# Shaping an antibody Fv against an XRE family transcriptional regulator

The target, an XRE family transcriptional regulator from Eubacteriales, or possibly one domain of it: MKAKYIGERITELRLKMEVSEYQMSYDLGHNKNYIRAITSGRSLPSVTGLFDIIDYFGLTPSEFFDTDYWNDMSEDL

The starting antibody Fv: VH: EVQLVQSGAEVKKPGESLKISCKGSGYSFSKYFLGWVRQMPGKGLEWMGFILANLGGTNYAPSFQGQVTISADKSISTAYLQWSSLKASDTAMYYCARIRKNIRLRALDSWGQGTLVTVSS VL: DIQMTQSPSSLSASVGDRVTITCRASQSISSRLAWYQQKPGKAPKLLIYAASSLQSGVPSRFSGSGSGTDFTLTISSLQPEDFATYYCQQSYSLPFTFGQGTKVEIK

Predicted starting complex, target first:
């Protein structure tokens, strides 16, 4: 569930930035499949990797997670 | 070739508003962070903050939060720096600059020519 | 905020001299440091990024070294066009911060 959020949030922001998963992986200093592996649900970024992704979008961590989708998940608790 | 062209010099009085511009060409403007740097007369460089036009997200250095507004119009590849009420201490040269995309190689790799803002009573 | 401290604040040198400018960060910034050159009345120009990578079009007499907290810009043989003010800048964390600058003057 939380892993799905990270992949979907990255995809949303990446599309607004008009950058491919390929290019974003290289911009983060990773192999070309790095972002695809995260967005497909095959892997999670490390804590450092997640903060690099958030910084790539120019967001604070709170801005990355302050969405209706994330907040709706917390209501299920 | 990457170019950032800034609006012309401004002479203003305290309390007036001002909006200066930075137009990018030769690259995909809205996909890069565009930062602003202040240089007061005879002083060093000060980081003000940036915008990413595709996301509309801004970030301000703490001393500039609430003092200026950074914005962009991606349809004309232009970023803006704006004051609602200028102070004499706002007298400075203001540069825009493009931030390199690669997070590990980030630097201000292309600079505008600068806009001199003079605020005097 | 990460404080960047340059040394010296100014120096005088002759054409052909080897010039060394240092930059110290108040905490580790890995290798996320850039060097800029600024001539009077002109915008700054990127020289070095990622501590040691030479920007395209910058003469090879410029070099950068260091990681962590201590960084160095070296001009191996000073040329007349190198008389300028030099700034370091960290890009490790927001807000980005600059050193106070080092003015290189003709002796």
């Amino acid at each position: 569930m939380k892993a799905k959020y990270i992949g979907e949030r990255i995809t949303e922001l990446r599309l607004k930035m008009e950058v491919s998963e390929y290019q974003m992986s290289y911009d983060l200093g990773h192999n070309k499949n790095y972002i695809r592996a995260i967005t497909s649900g095959r892997s999670l970024p490390s804590v450092t990797g997640l903060f690099d992704i958030i910084d790539y979008f120019g967001l604070t961590p709170s801005e990355f997670f302050d969405t209706d989708y994330w907040n709706d998940m917390s209501e299920d608790l | 070739e990457v170019q950032l062209v800034q609006s012309g010099a401004e002479v203003k009085k305290p309390g007036e508003s001002l909006k200066i511009s930075c137009k990018g060409s030769g690259y995909s403007f809205s996909k890069y962070f565009l930062g602003w740097v202040r240089q007061m007369p005879g002083k060093g460089l000060e980081w003000m903050g940036f915008i990413l036009a595709n996301l509309g997200g801004t970030n301000y250095a703490p001393s500039f939060q609430g003092q200026v507004t950074i914005s962009a119009d991606k349809s004309i590849s232009t970023a803006y720096l704006q004051w609602s009420s200028l102070k004499a201490s706002d007298t400075a040269m203001y540069y825009c600059a493009r931030i390199r995309k690669n997070i590990r190689l980030r630097a201000l790799d292309s600079w505008g020519q600068g806009t001199l803002v003079t605020v005097s009573s | 905020d990460i404080q960047m401290t340059q040394s010296p604040s100014s120096l005088s040198a002759s054409v052909g001299d080897r010039v060394t400018i240092t930059c110290r960060a108040s905490q580790s910034i890995s290798s996320r440091l850039a060097w800029y050159q600024q001539k009077p009345g002109k915008a700054p120009k990127l020289l070095i990024y990622a501590a040691s990578s030479l920007q395209s079009g910058v003469p090879s007499r410029f070099s950068g070294s260091g990681s962590g907290t201590d960084f160095t810009l070296t001009i191996s043989s000073l040329q007349p066009e190198d008389f300028a003010t030099y700034y370091c800048q960290q890009s490790y964390s927001l807000p980005f911060t600059f050193g106070q600058g080092t003015k290189v003057e003709i002796k």

The site is largely helical. It combines the target's nonpolar and aromatic L13, M17, V19, L28, Y56 and F57 with the acidic E18, D27, D52 and D55, along with K16, Q23 and the loop glycines G29 and G58.

Antibody residues are always marked heavy or light, and unmarked residues belong to the target. Numbering runs sequentially along each chain and follows no antibody scheme. None of these antibodies has been made or assayed, so structures and outcomes alike are predictions. Each step mutates the running best and is compared with it.

## 1. Heavy L52->I / light L94->W

Heavy L52->I / light L94->W comes out ahead of the starting design in the prediction. The starting Fv cannot be placed reliably on the target, so there are no earlier contacts to compare. Now heavy I52 in CDR-H2 rests against M17, and light W94 in CDR-L3 grazes D55 and G58. Neither mutation can be credited alone, and both are carried forward.

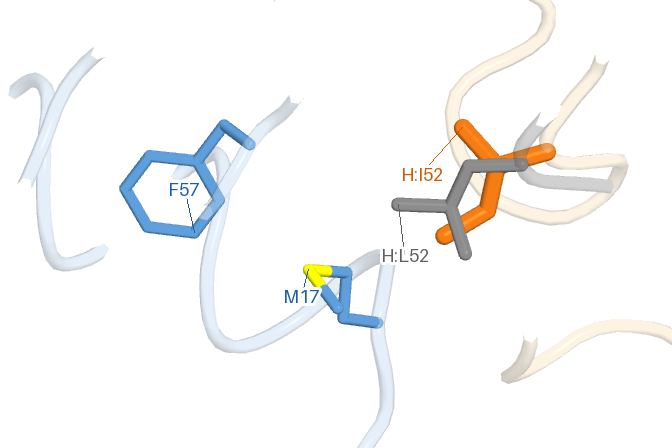
Heavy L52->I near M17 and F57, with the old side chain gray, the new one orange and target residues blue. Throughout, dashed lines are the polar contacts of just the one model drawn; the discussion ignores those that don't recur across predictions.

## 2. Heavy I103->N

Heavy I103->N ranks far worse and is dropped. In CDR-H3, heavy I103 makes a backbone-to-backbone hydrogen bond with D27 and packs against L28 and D52. With asparagine, no dependable binding mode emerges. Either residue could supply the backbone bond, so the likely loss is the nonpolar packing that seats the loop.

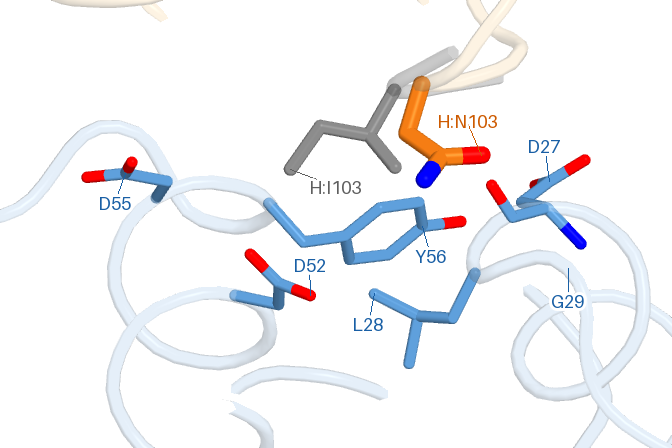
Heavy I103->N, laid onto the earlier design's pose, near D27, L28, D52 and Y56.

## 3. Heavy L55->E

With heavy L55->E, the Fv is predicted to bind far worse. Heavy L55 in CDR-H2 lies against L13, K16, M17 and F57, whereas the glutamate variant has no reliable placement. Despite the nearby lysine, this patch is mostly hydrophobic and probably cannot repay the cost of stripping water from a carboxylate. Leucine stays.

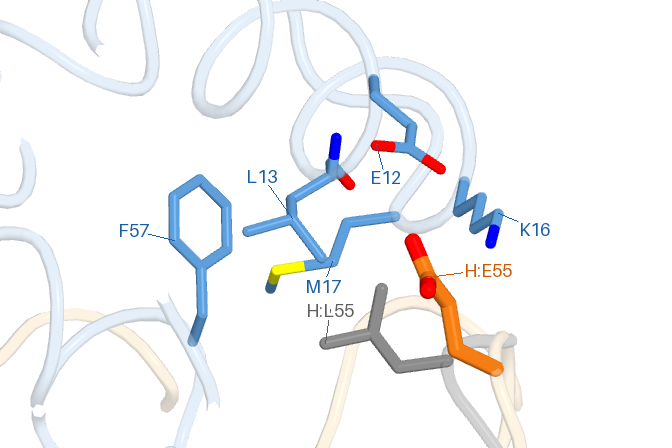
Heavy L55->E, superposed on the earlier design's pose, beside L13, K16, M17 and F57.

## 4. Heavy L55->F

Heavy L55->F ranks worse and is not kept. Phenylalanine meets the same partners as leucine: L13, K16, M17 and F57. The contacts alone do not explain the drop, though a larger, flat ring may fit the patch less well than a branched aliphatic chain.

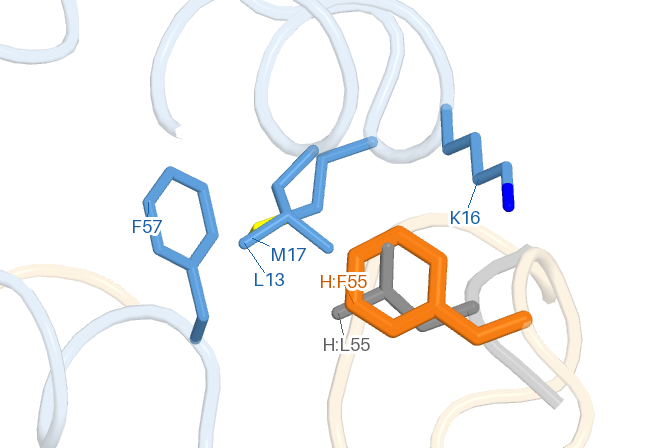
Heavy L55->F with L13, K16, M17 and F57.

## 5. Heavy K101->R

Heavy K101->R is predicted to bind better and joins the running best. The lysine in CDR-H3 only brushes D27 and Y56. Arginine forms a salt bridge with D27 and packs against M17, V19, D27 and Y56. Its broad guanidinium group plausibly suits a spot where an acid borders nonpolar and aromatic surface. The gain comes even though heavy K31 loses a salt bridge with E18.

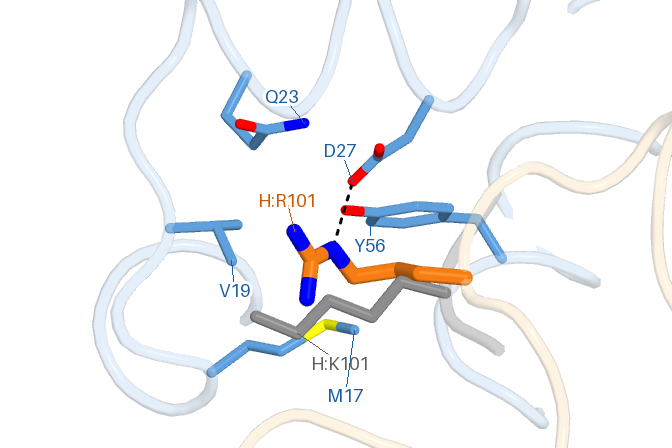
Heavy K101->R among M17, V19, Q23, D27 and Y56.

## 6. Heavy F50->W

Heavy F50->W ranks better and is carried forward. Both rings lie on G58, where the absence of a side chain lets an aromatic face approach the backbone. The larger indole may cover this surface more fully.

The benefit could also be indirect. Heavy R106 gains a salt bridge with D55, and light W94 shifts its hydrogen bond from the backbone of D55 to the side chain. Meanwhile, heavy I52 leaves M17 and light R32 loses its salt bridge with D52.

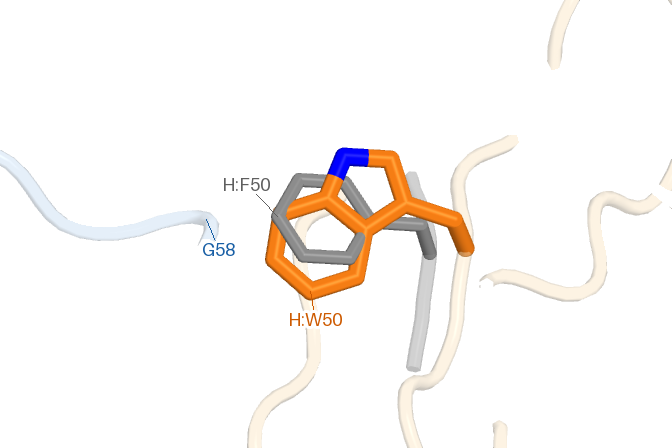
Heavy F50->W beside G58.

## 7. Heavy N54->D

The prediction puts heavy N54->D behind the running best, so asparagine remains. Heavy N54 packs against K16 and M17 and hydrogen-bonds to the backbone of both. Aspartate, whose side chain has no donor, keeps only the packing. Elsewhere, heavy K31 gains contact with M17 and heavy R101 loses V19. A charge held close to the target backbone on so short a side chain may be the liability.

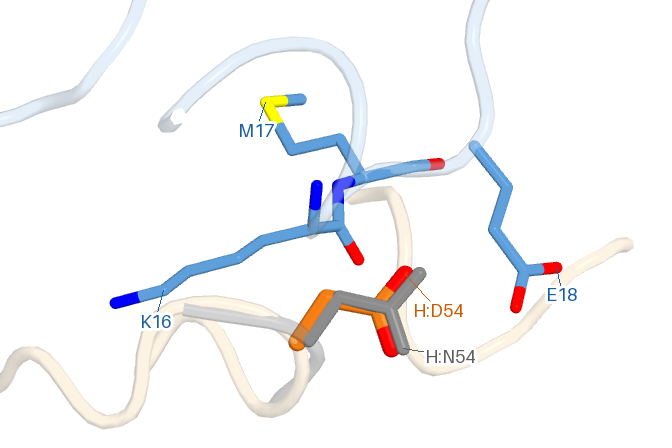
Heavy N54->D with K16, M17 and E18.

## 8. Heavy W50->Y

Heavy W50->Y is predicted to bind far worse and is set aside. Tyrosine still lies on G58 and even adds a hydrogen bond to its backbone. These contacts do not account for so large a loss, although the breadth of the indole may matter more than an extra polar bond.

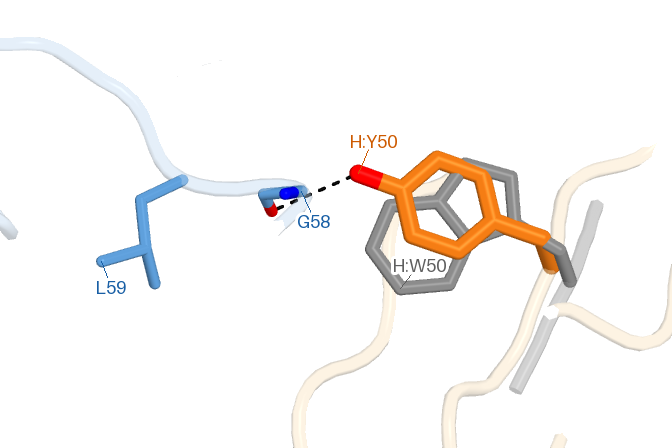
Heavy W50->Y near G58 and L59.

## 9. Heavy W50->Q / heavy L55->I

The pair heavy W50->Q / heavy L55->I ranks far worse, and neither is kept. Glutamine gives up G58 and finds no lasting partner. Isoleucine retains L13, M17 and F57 but misses K16. Heavy R101 also loses its packing against V19, D27 and Y56, while heavy I52 picks up M17 and heavy R104 picks up G29. The damage cannot be divided between the two mutations.

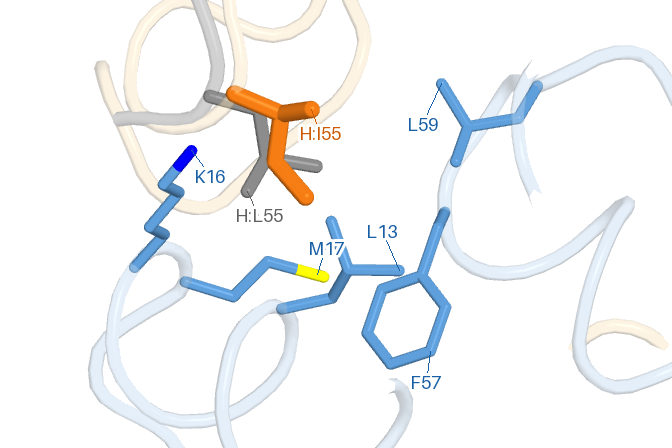
Heavy L55->I with L13, K16, M17, F57 and L59.

## 10. Heavy L55->Y / light R32->H

Heavy L55->Y / light R32->H comes out far behind in the prediction, leaving the running best unchanged. Beforehand, heavy L55 occupies its hydrophobic patch and light R32 in CDR-L1 only skims D52. Afterward, the position of the Fv is uncertain. The tyrosine is a reasonable suspect, given phenylalanine's result in step 4, but its effect is not isolated.

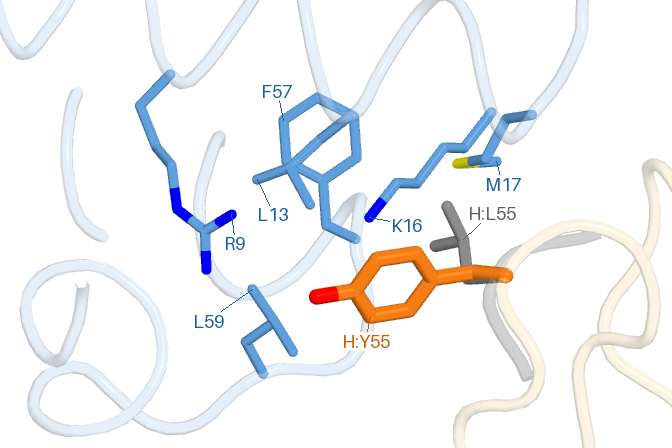
Heavy L55->Y near L13, K16, M17 and F57.

## 11. Heavy I103->R / heavy R104->F

Together, heavy I103->R / heavy R104->F are predicted to bind far worse and are discarded. Heavy R103 forms salt bridges with D52 and D55, but lacks isoleucine's backbone bond to D27 and its contact with Y56. Heavy F104 touches L28, giving up the old arginine's hydrogen bond to that residue's backbone and its salt bridge with D52.

Heavy N102 gains a bond to the D27 backbone, and heavy F33 loses Y56. Either mutation may be responsible, but the new charge pairs apparently cannot replace the loop's original fit.

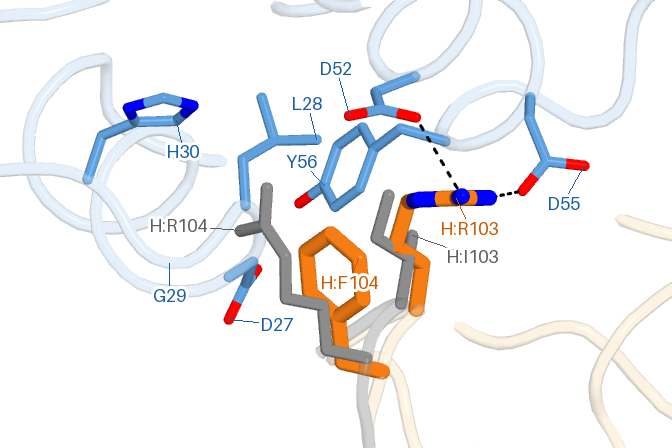
Heavy I103->R / heavy R104->F near D27, L28, D52, D55 and Y56.

## 12. Heavy R101->G

Heavy R101->G ranks far worse, so arginine stays. Removing the side chain erases the D27 salt bridge and the packing against M17 and V19, leaving only glancing contact with D27 and Y56. Together with step 5, this suggests that arginine anchors the interface through shape as well as charge. Glycine may also loosen the loop.

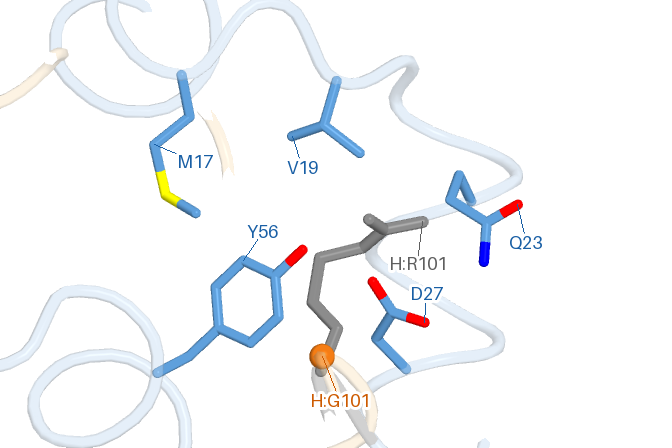
Heavy R101->G with M17, V19, Q23, D27 and Y56.

## 13. Heavy F33->A

In the prediction, heavy F33->A comes out far behind and is dropped. The CDR-H1 phenylalanine rests on Y56 and G58, while alanine keeps no consistent contact. Heavy R104 also loses its bond to the L28 backbone, although heavy I52 regains M17. The ring probably works alongside heavy W50 to cover the surface around G58.

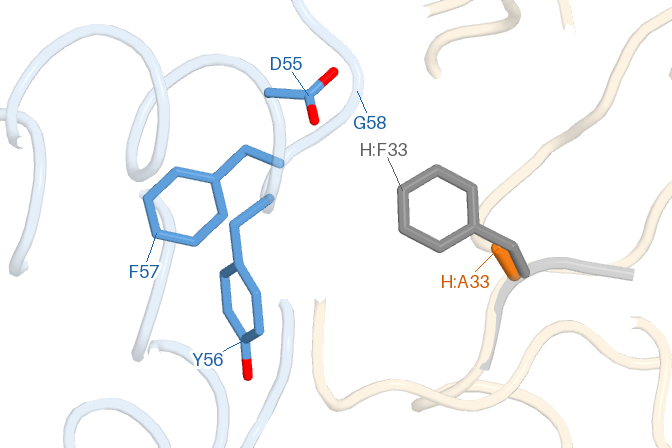
Heavy F33->A beside D55, Y56, F57 and G58.

## 14. Heavy N54->E

Heavy N54->E ranks about level with the running best and is not adopted. Like aspartate, glutamate packs against K16 and M17 without asparagine's bonds to their backbone. Heavy K31 loses its bond to the E18 backbone, and heavy R101 loses V19 and the D27 salt bridge. In exchange, heavy K31 and heavy I52 reach M17, and heavy R104 reaches G29.

Missing hydrogen bonds alone therefore cannot explain step 7. The longer side chain may place its charge more comfortably, or the new packing may compensate.

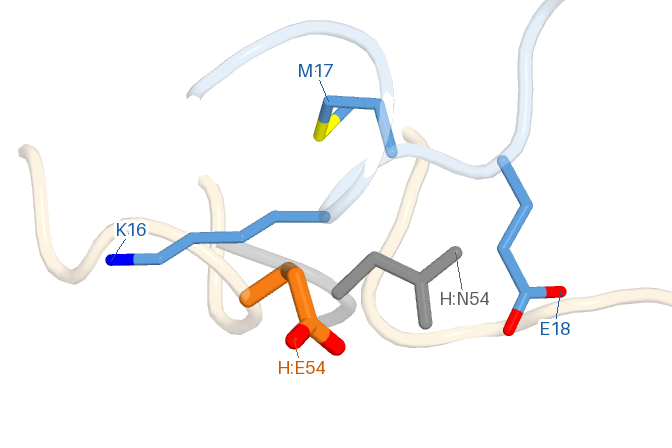
Heavy N54->E near K16, M17 and E18.

## 15. Heavy I103->V

Heavy I103->V is predicted to bind worse, and isoleucine is retained. Valine preserves the backbone bond with D27 and the contact with Y56, but no longer reaches L28 or D52. Heavy R101 also loses V19. Since the backbone bond survives, isoleucine's extra carbon appears to supply useful packing.

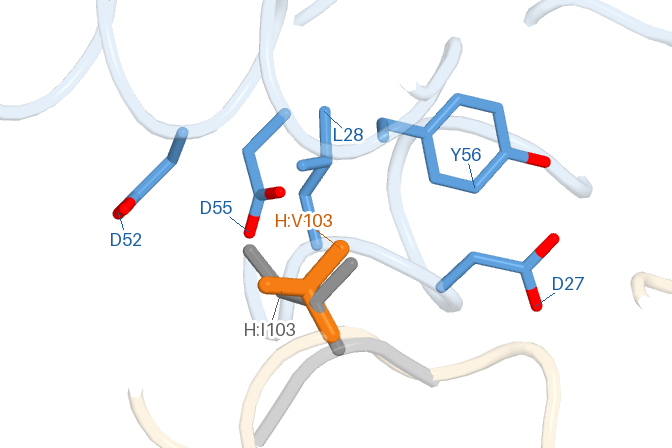
Heavy I103->V with D27, L28, D52, D55 and Y56.

## 16. Heavy L55->F

Repeated on the current running best, heavy L55->F ranks far worse and is again rejected. The ring still meets L13, K16, M17 and F57, but this time heavy F33 loses Y56, and heavy R101 loses both V19 and Y56. Its bulk may disturb packing established since step 4, which would fit the larger penalty.

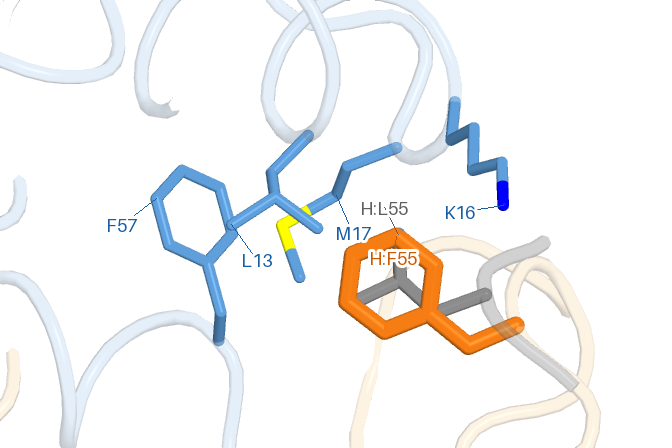
Heavy L55->F beside L13, K16, M17 and F57.

## 17. Heavy N102->E

Heavy N102->E comes out ahead in the prediction and is kept. Asparagine packs against D27 and hydrogen-bonds to the Y26 backbone. Glutamate keeps the packing, loses the bond and brings its negative charge close to that of D27. Heavy N54 also loses its bond to the K16 backbone. These changes look unfavorable and leave the improvement unexplained.

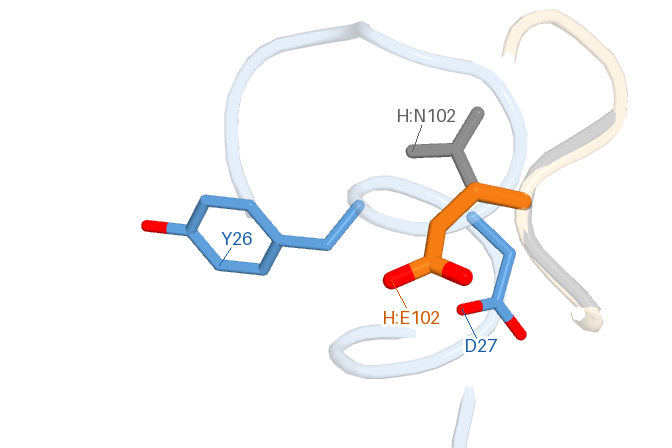
Heavy N102->E with Y26 and D27.

## The resulting design

The best design overall: VH: EVQLVQSGAEVKKPGESLKISCKGSGYSFSKYFLGWVRQMPGKGLEWMGWIIANLGGTNYAPSFQGQVTISADKSISTAYLQWSSLKASDTAMYYCARIRREIRLRALDSWGQGTLVTVSS VL: DIQMTQSPSSLSASVGDRVTITCRASQSISSRLAWYQQKPGKAPKLLIYAASSLQSGVPSRFSGSGSGTDFTLTISSLQPEDFATYYCQQSYSWPFTFGQGTKVEIK

It carries heavy F50->W / heavy L52->I / heavy K101->R / heavy N102->E / light L94->W. It ranks far better than the start, and its interface is predicted with confidence.

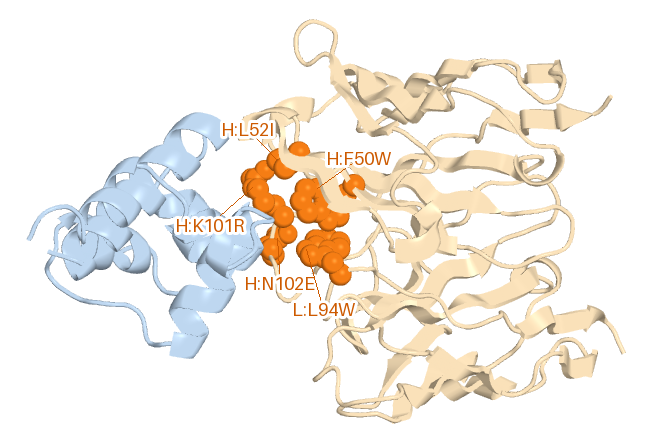
The whole final complex, with the target pale blue, the antibody pale orange and side chains that differ from the start as orange spheres.

## What this target wants from a binder

The predictions favor closely fitted hydrophobic side chains: leucine at heavy 55 against L13, K16, M17 and F57, and isoleucine at heavy 103 against L28, D52 and Y56, with its backbone bonded to D27. Over G58 they favor aromatic rings, phenylalanine at heavy 33 and tryptophan at heavy 50. At heavy 101 they favor arginine, which pairs with D27 while packing against M17, V19, Q23 and Y56.

Polar contacts complete the modelled interface. Heavy R106 and light W94 engage D55, while heavy K31, heavy N54 and heavy R104 bond to the backbones of E18, M17 and G29, respectively. Glutamate is preferred to asparagine at heavy 102 for no evident reason, and is tolerated at heavy 54, where aspartate ranks worse.

The predictions disfavor an acid or a ring at heavy 55, a smaller or polar residue at heavy 103, tyrosine at heavy 50, and trimming the side chain at heavy 33 or heavy 101. On this surface, they generally reward preserving the packing over adding a hydrogen bond or salt bridge at its expense.